# A nanobody against a Methanomicrobiales protein adenylyltransferase

A tyrosine on a helix of this Methanomicrobiales protein adenylyltransferase lay at the centre of the site, approached by both CDR1 and CDR3 of the starting nanobody. All structures and outcomes here came from computation, and none was measured.

Target: MVSIAVTTIIRKGRGGEDLRRLEEHLTILRESFGVRRIGIFGSVARGEETPASDIDILVEFARGRATFQNFMSLIAYLEDLFGRKVDVVTTGGIDPYLRPYTLREVIWCEA

Starting nanobody: QVQLVESGGGLVQAGGSLRLSCAASGSTPRLNIMGWYRQAPGKQREVVATSLRSGGTNYADSVKGRFTISRDNDKNTVDLQMNNLKPEDTADYYCRAISISRGSPPDIYWGQGTQVTVSS

Numbering is sequential along each chain and follows no antibody scheme. Mutations were always in the binder, each design being built on the best so far, called the baseline.

## CDR3 along the helices

The I98->L variant was predicted to bind far worse than the baseline. I98 had rested against target I28, and with leucine no reliable pose emerged. The two side chains are equal in size, so the position of the branch probably mattered.

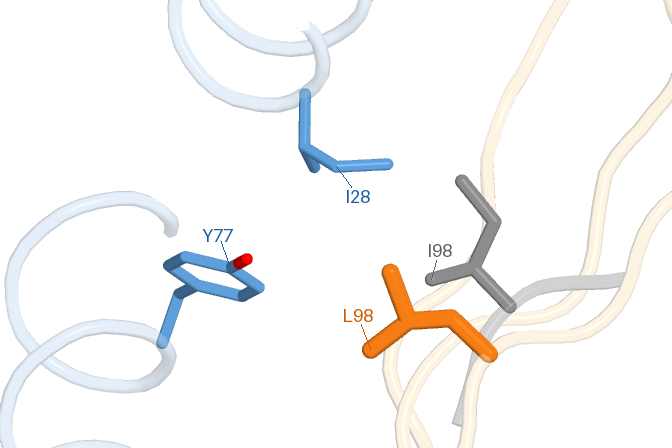
I98->L beside target I28 and Y77, with the old side chain gray, the new one orange and target residues blue. Each close-up shows one of several predicted models, with close polar atoms joined by dashes; the discussion ignores those that don't recur across predictions.

Against the baseline, S104->F + P106->N was predicted to make a much poorer binder. S104 had hydrogen-bonded to target E24 and H25, while P106 lay against target H25 and I28. The complex became uncertain, perhaps from losing both a hydroxyl and a loop-stiffening ring.

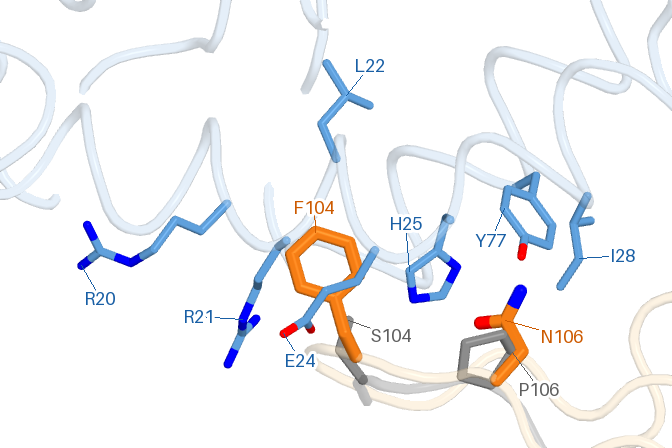
S104->F + P106->N laid onto the earlier pose, near target E24, H25 and I28.

I100->M + S104->Y probably left the binder holding the target far less tightly, according to the prediction. I100 had nestled among target H25, Y77, D80 and L81. No dependable pose remained, and either the longer methionine or the bulky tyrosine could have been responsible.

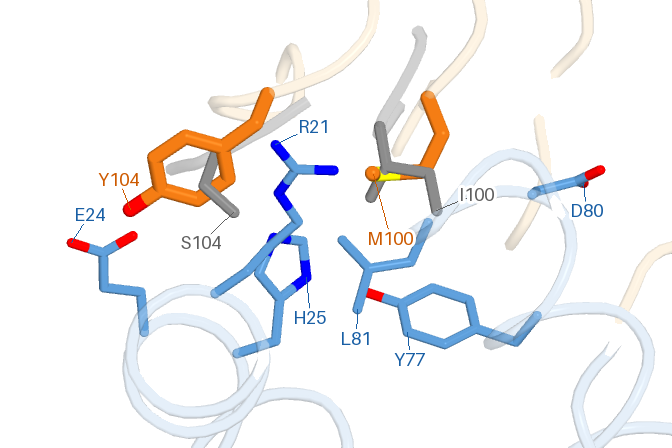
I100->M + S104->Y with target E24, H25, Y77, D80 and L81.

## Around target F33, S73 and Y77

The L52->I + I100->V variant was a better predicted binder and became the baseline. I52 still met target F33 and S73, V100 kept all of isoleucine's partners, and binder R30 now packed against target D80. The smaller valine may have let the surfaces settle closer, though neither mutation was tested alone.

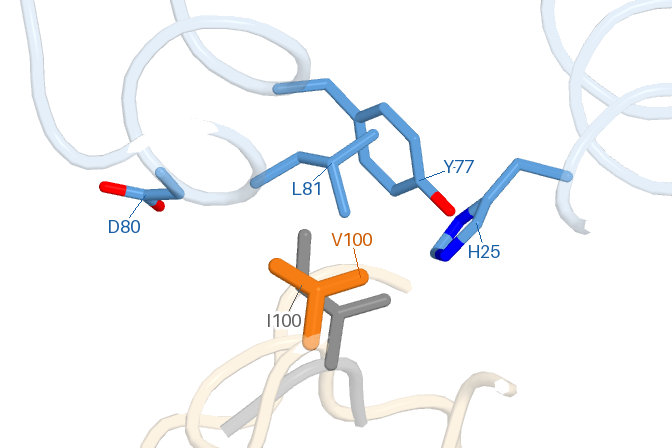
I100->V among target H25, Y77, D80 and L81.

I33->L + S54->R was expected to make a poorer binder. I33 had packed against target F33 and Y77, whereas leucine only grazed target I28, S32 and F33. R54 gave up serine's hydrogen bond to target S73 and merely brushed A76 and D80. Binder R96 gained a hydrogen bond to target S32, but binder R30 lost its packing on D80.

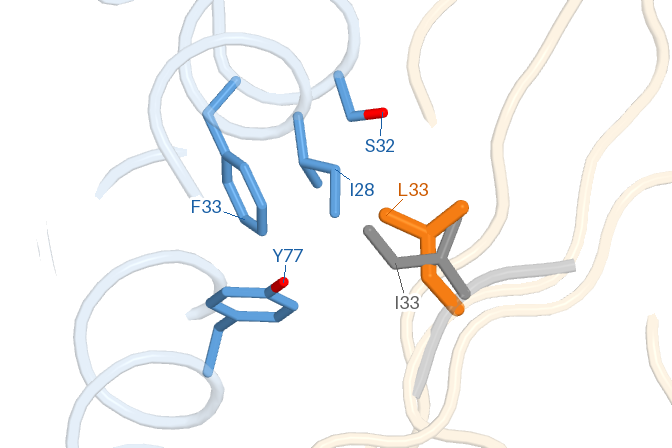
I33->L near target I28, S32, F33 and Y77.

With N32->T + G56->Q, predicted binding was far weaker. N32 had leaned on target Y77 and hydrogen-bonded to D80, and the G56 backbone had bonded to target S73. The variant could not be placed reliably. Threonine may have been too short, or glutamine too large for the turn.

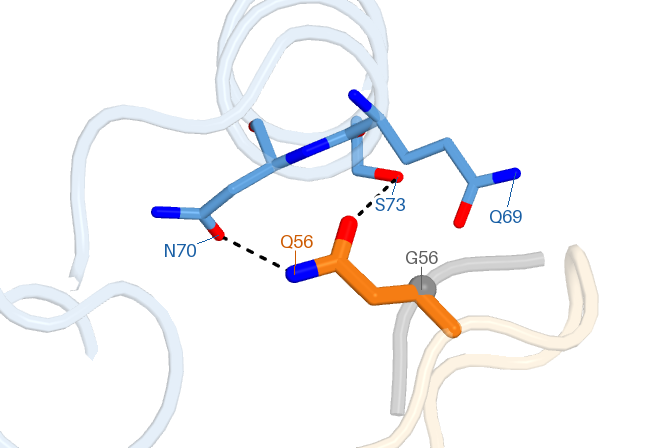
G56->Q beside target Q69, N70 and S73.

## CDR2 toward target R65

The G55->L + N58->R variant was modelled as a far worse binder. G55 had skimmed target Q69 and S73, while N58 had packed against and hydrogen-bonded to target R65. No trustworthy pose remained, plausibly because like charges met or the loop needed glycine's flexibility.

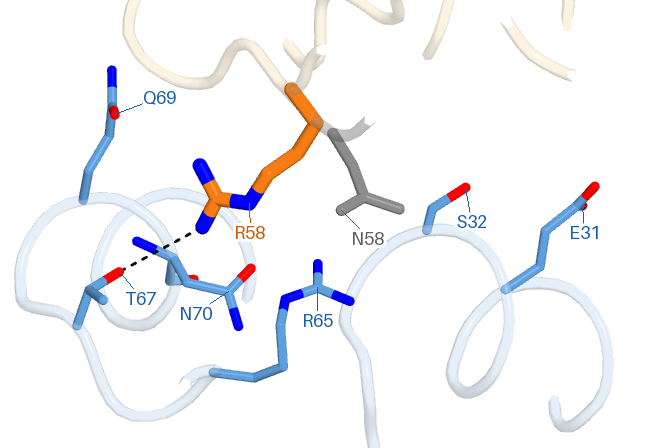
N58->R near target E31, S32 and R65.

Against the baseline, N32->D + N58->K was predicted to give a much poorer binder, with no settled pose. Each mutation replaced a neutral amide with a charge matching its partner's: aspartate by target D80, lysine by target R65. Repulsion at either spot was plausible.

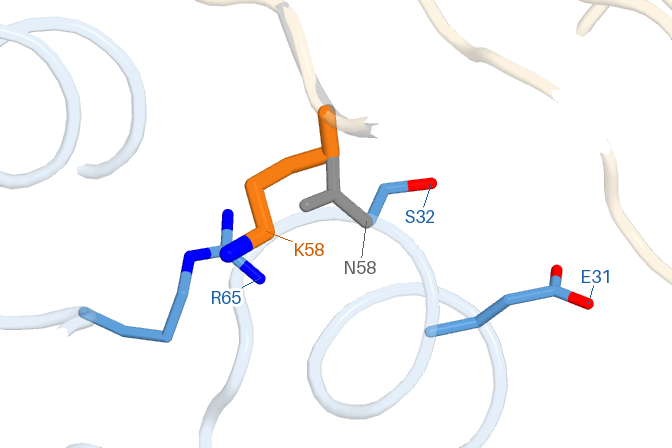
N58->K laid onto the earlier pose, near target E31, S32 and R65.

S54->T + Y59->D was expected to tighten binding, and both mutations were carried forward. T54 preserved the hydrogen bond to target S73, while neither residue at 59 touched the target steadily. New hydrogen bonds joined the binder's G55 backbone to S73 and binder N58 to the target E31 backbone. CDR2 may have seated better, through either mutation.

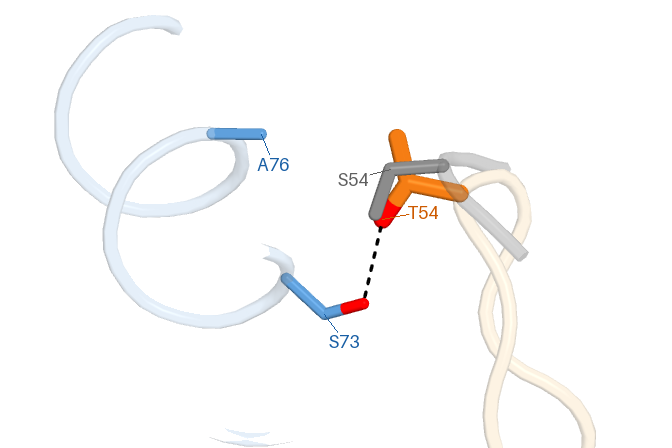
S54->T beside target S73 and A76.

## The CDR1 and CDR3 contacts

The N32->T + G103->A variant was a far worse predicted binder, and its pose was uncertain. G103 had made no steady contact, but N32 had engaged target Y77 and D80. A second loss involving threonine suggested that the amide mattered, although alanine might also have strained CDR3.

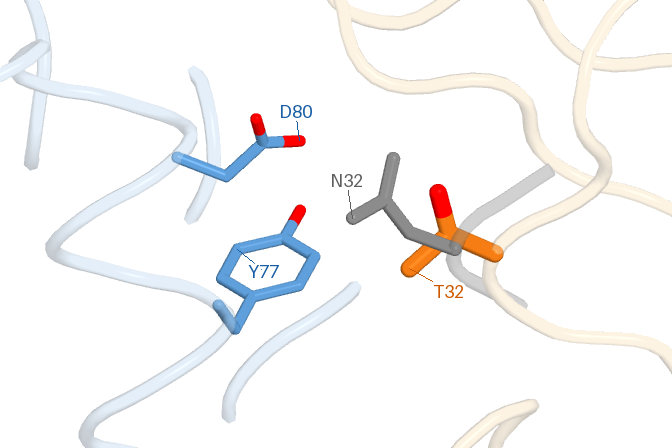
N32->T with target Y77 and D80.

I33->N + S104->Q was computed to make a much poorer binder. I33 had packed against target S32, F33 and Y77, and S104 had hydrogen-bonded to target E24. No convincing complex formed. A polar amide probably suited the aromatic patch badly, though glutamine's share was unknown.

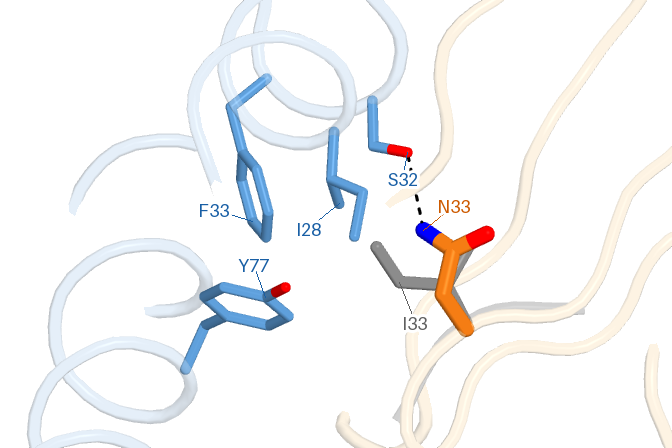
I33->N near target S32, F33 and Y77.

I98->L + V100->F was predicted to loosen binding greatly, leaving no reliable pose. Leucine at 98, opposite target I28, had already fared badly alone. The result therefore said little about whether phenylalanine could fit valine's place among target H25, Y77, D80 and L81.

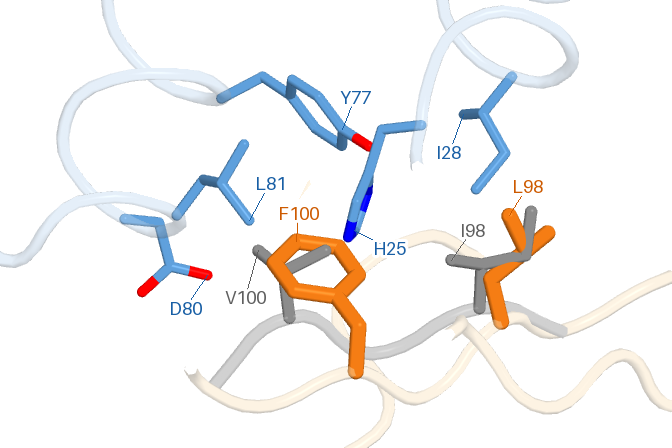
I98->L + V100->F with target H25, I28, Y77, D80 and L81.

The T57->I + I98->V variant was predicted to bind about as well as the baseline and was not kept. V98 still packed against target I28, while I57 lost threonine's glancing contact with target R65. The binder's G55 backbone switched its hydrogen bond from target S73 to Q69, G56 bonded to S73, and binder S104 bonded to target H25. Position 98 seemed to accept branching at the beta carbon, which valine and isoleucine share and leucine lacks.

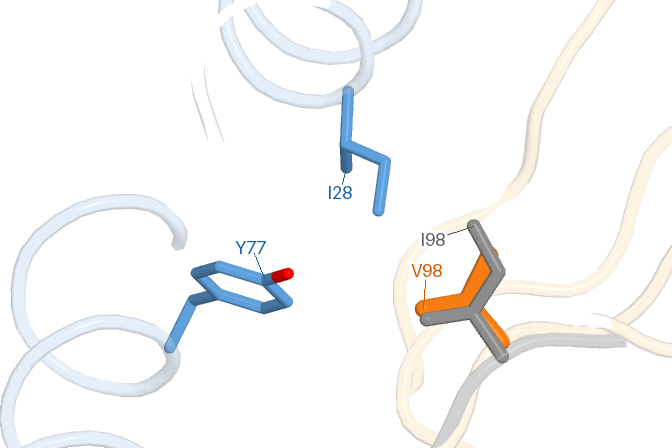
I98->V beside target I28 and Y77.

Against the baseline, I33->L alone was predicted to make a much poorer binder. Isoleucine had fitted against target S32, F33 and Y77, whereas leucine yielded no dependable pose. With asparagine also in a losing design, this position appeared to need isoleucine's particular nonpolar shape.

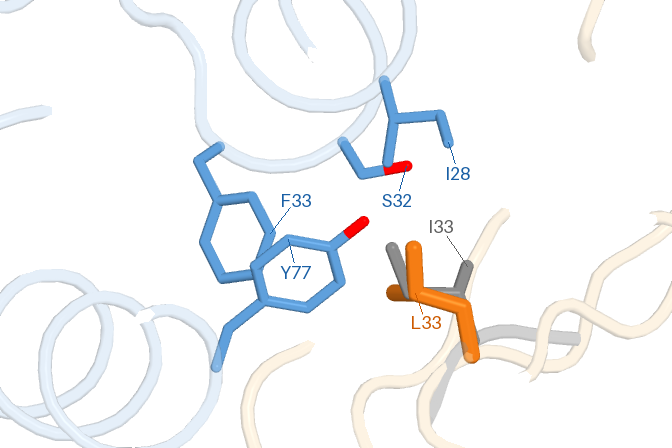
I33->L with target I28, S32, F33 and Y77.

## CDR2 between target S32 and S73

I52->H was expected to tighten binding and became the baseline. Histidine retained the contacts with target F33 and S73 and also reached Y77. Binder T50 now packed against target S32 and bonded to its backbone, and G56 replaced G55 in bonding to S73. Binder R30 and N58 lost their packing on target D80 and R65, respectively. The flat ring probably filled the space beside the aromatics better than leucine or isoleucine had.

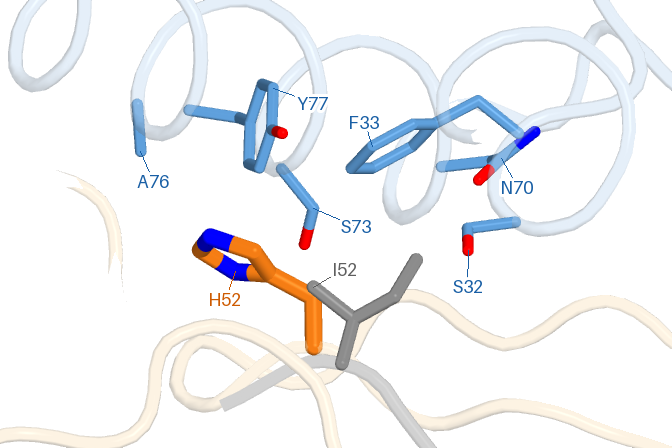
I52->H among target S32, F33, S73 and Y77.

The H52->V variant was a worse predicted binder than the baseline. Valine touched only target F33, losing S73 and Y77. Binder T50's contacts with target S32 and G56's bond to S73 also disappeared, suggesting that valine was too short to span the site.

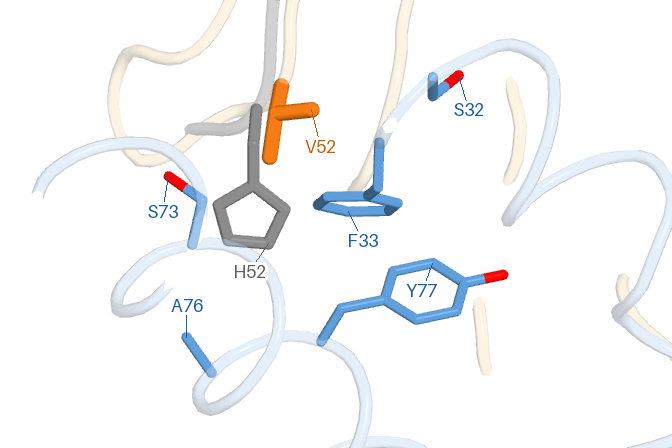
H52->V near target F33, S73 and Y77.

T50->H + V100->P was predicted to make a much poorer binder. H50 packed against target E31 and S32 and still hydrogen-bonded to S32, but P100 lost valine's contact with target H25. Binder H52 shifted from target Y77 toward S32, binder V47 left target E31, and G56 lost its bond to S73. Binder N58 regained packing on target R65. Crowding at 50 or a proline-constrained CDR3 may have displaced the binder.

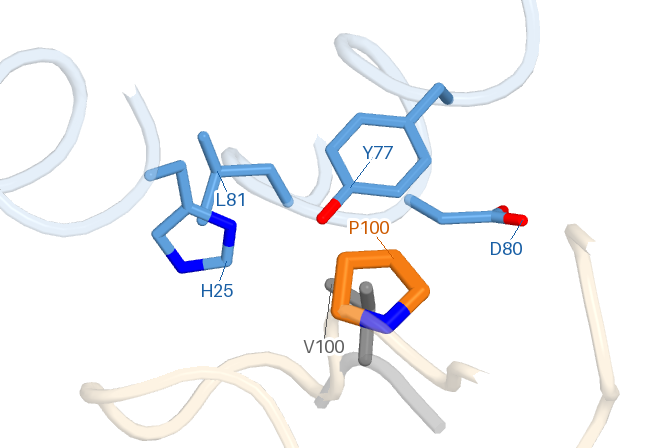
V100->P with target H25, Y77, D80 and L81.

With G55->P + G103->L, the modelled binder held the target far less tightly. P55 packed against target S73, which glycine had only skimmed, while L103 lost glycine's faint contact with target R21. Binder T54 traded its S73 hydrogen bond for packing on target A76, H52 again moved from Y77 to S32, and binder V47 left target E31. Replacing either glycine may have distorted its loop.

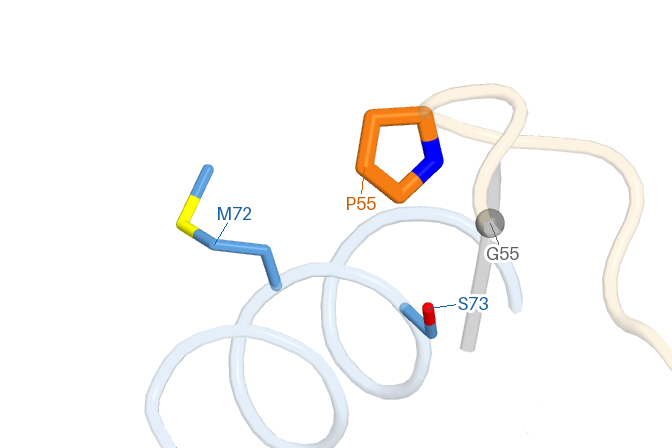
G55->P near target M72 and S73, with the old binder laid onto the new pose.

## The whole interface

The best design carried L52->H, S54->T, Y59->D and I100->V. It was predicted to bind far better than the starting nanobody, with a confidently modelled interface.

Final nanobody: QVQLVESGGGLVQAGGSLRLSCAASGSTPRLNIMGWYRQAPGKQREVVATSHRTGGTNDADSVKGRFTISRDNDKNTVDLQMNNLKPEDTADYYCRAISVSRGSPPDIYWGQGTQVTVSS

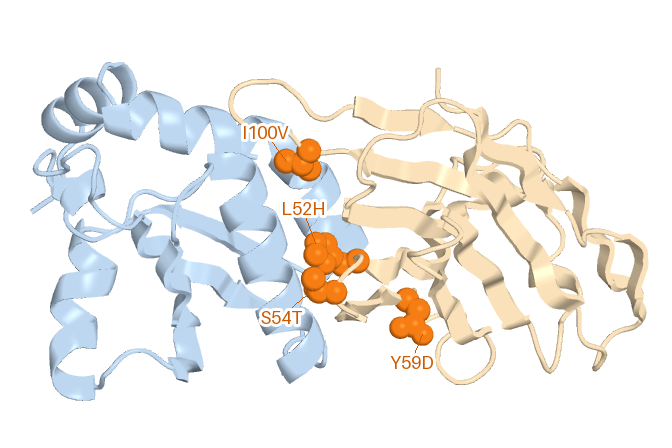
The final complex, target pale blue and binder pale orange, with side chains that differ from the start as orange spheres.

The predictions favored close shape matching around target F33 and Y77, with isoleucine at binder position 33 and histidine's ring at 52. Compact, beta-branched side chains suited 98 against target I28 and 100 against target H25 and L81. Target S73 was best served by a small hydroxyl residue at 54 and a glycine-rich turn.

Polar contacts surrounded this core. Binder R30 and N32 met target D80, binder Y37 and R96 met E31, binder T50 met S32, and binder N58 and D61 met R65.

The predictions argued directly against leucine at 33 or 98 and valine at 52. On weaker evidence, from paired mutations, they also discouraged like charges opposite target D80 or R65, larger side chains at 100 or 104, proline at 100, and replacing the glycines at 55, 56 and 103.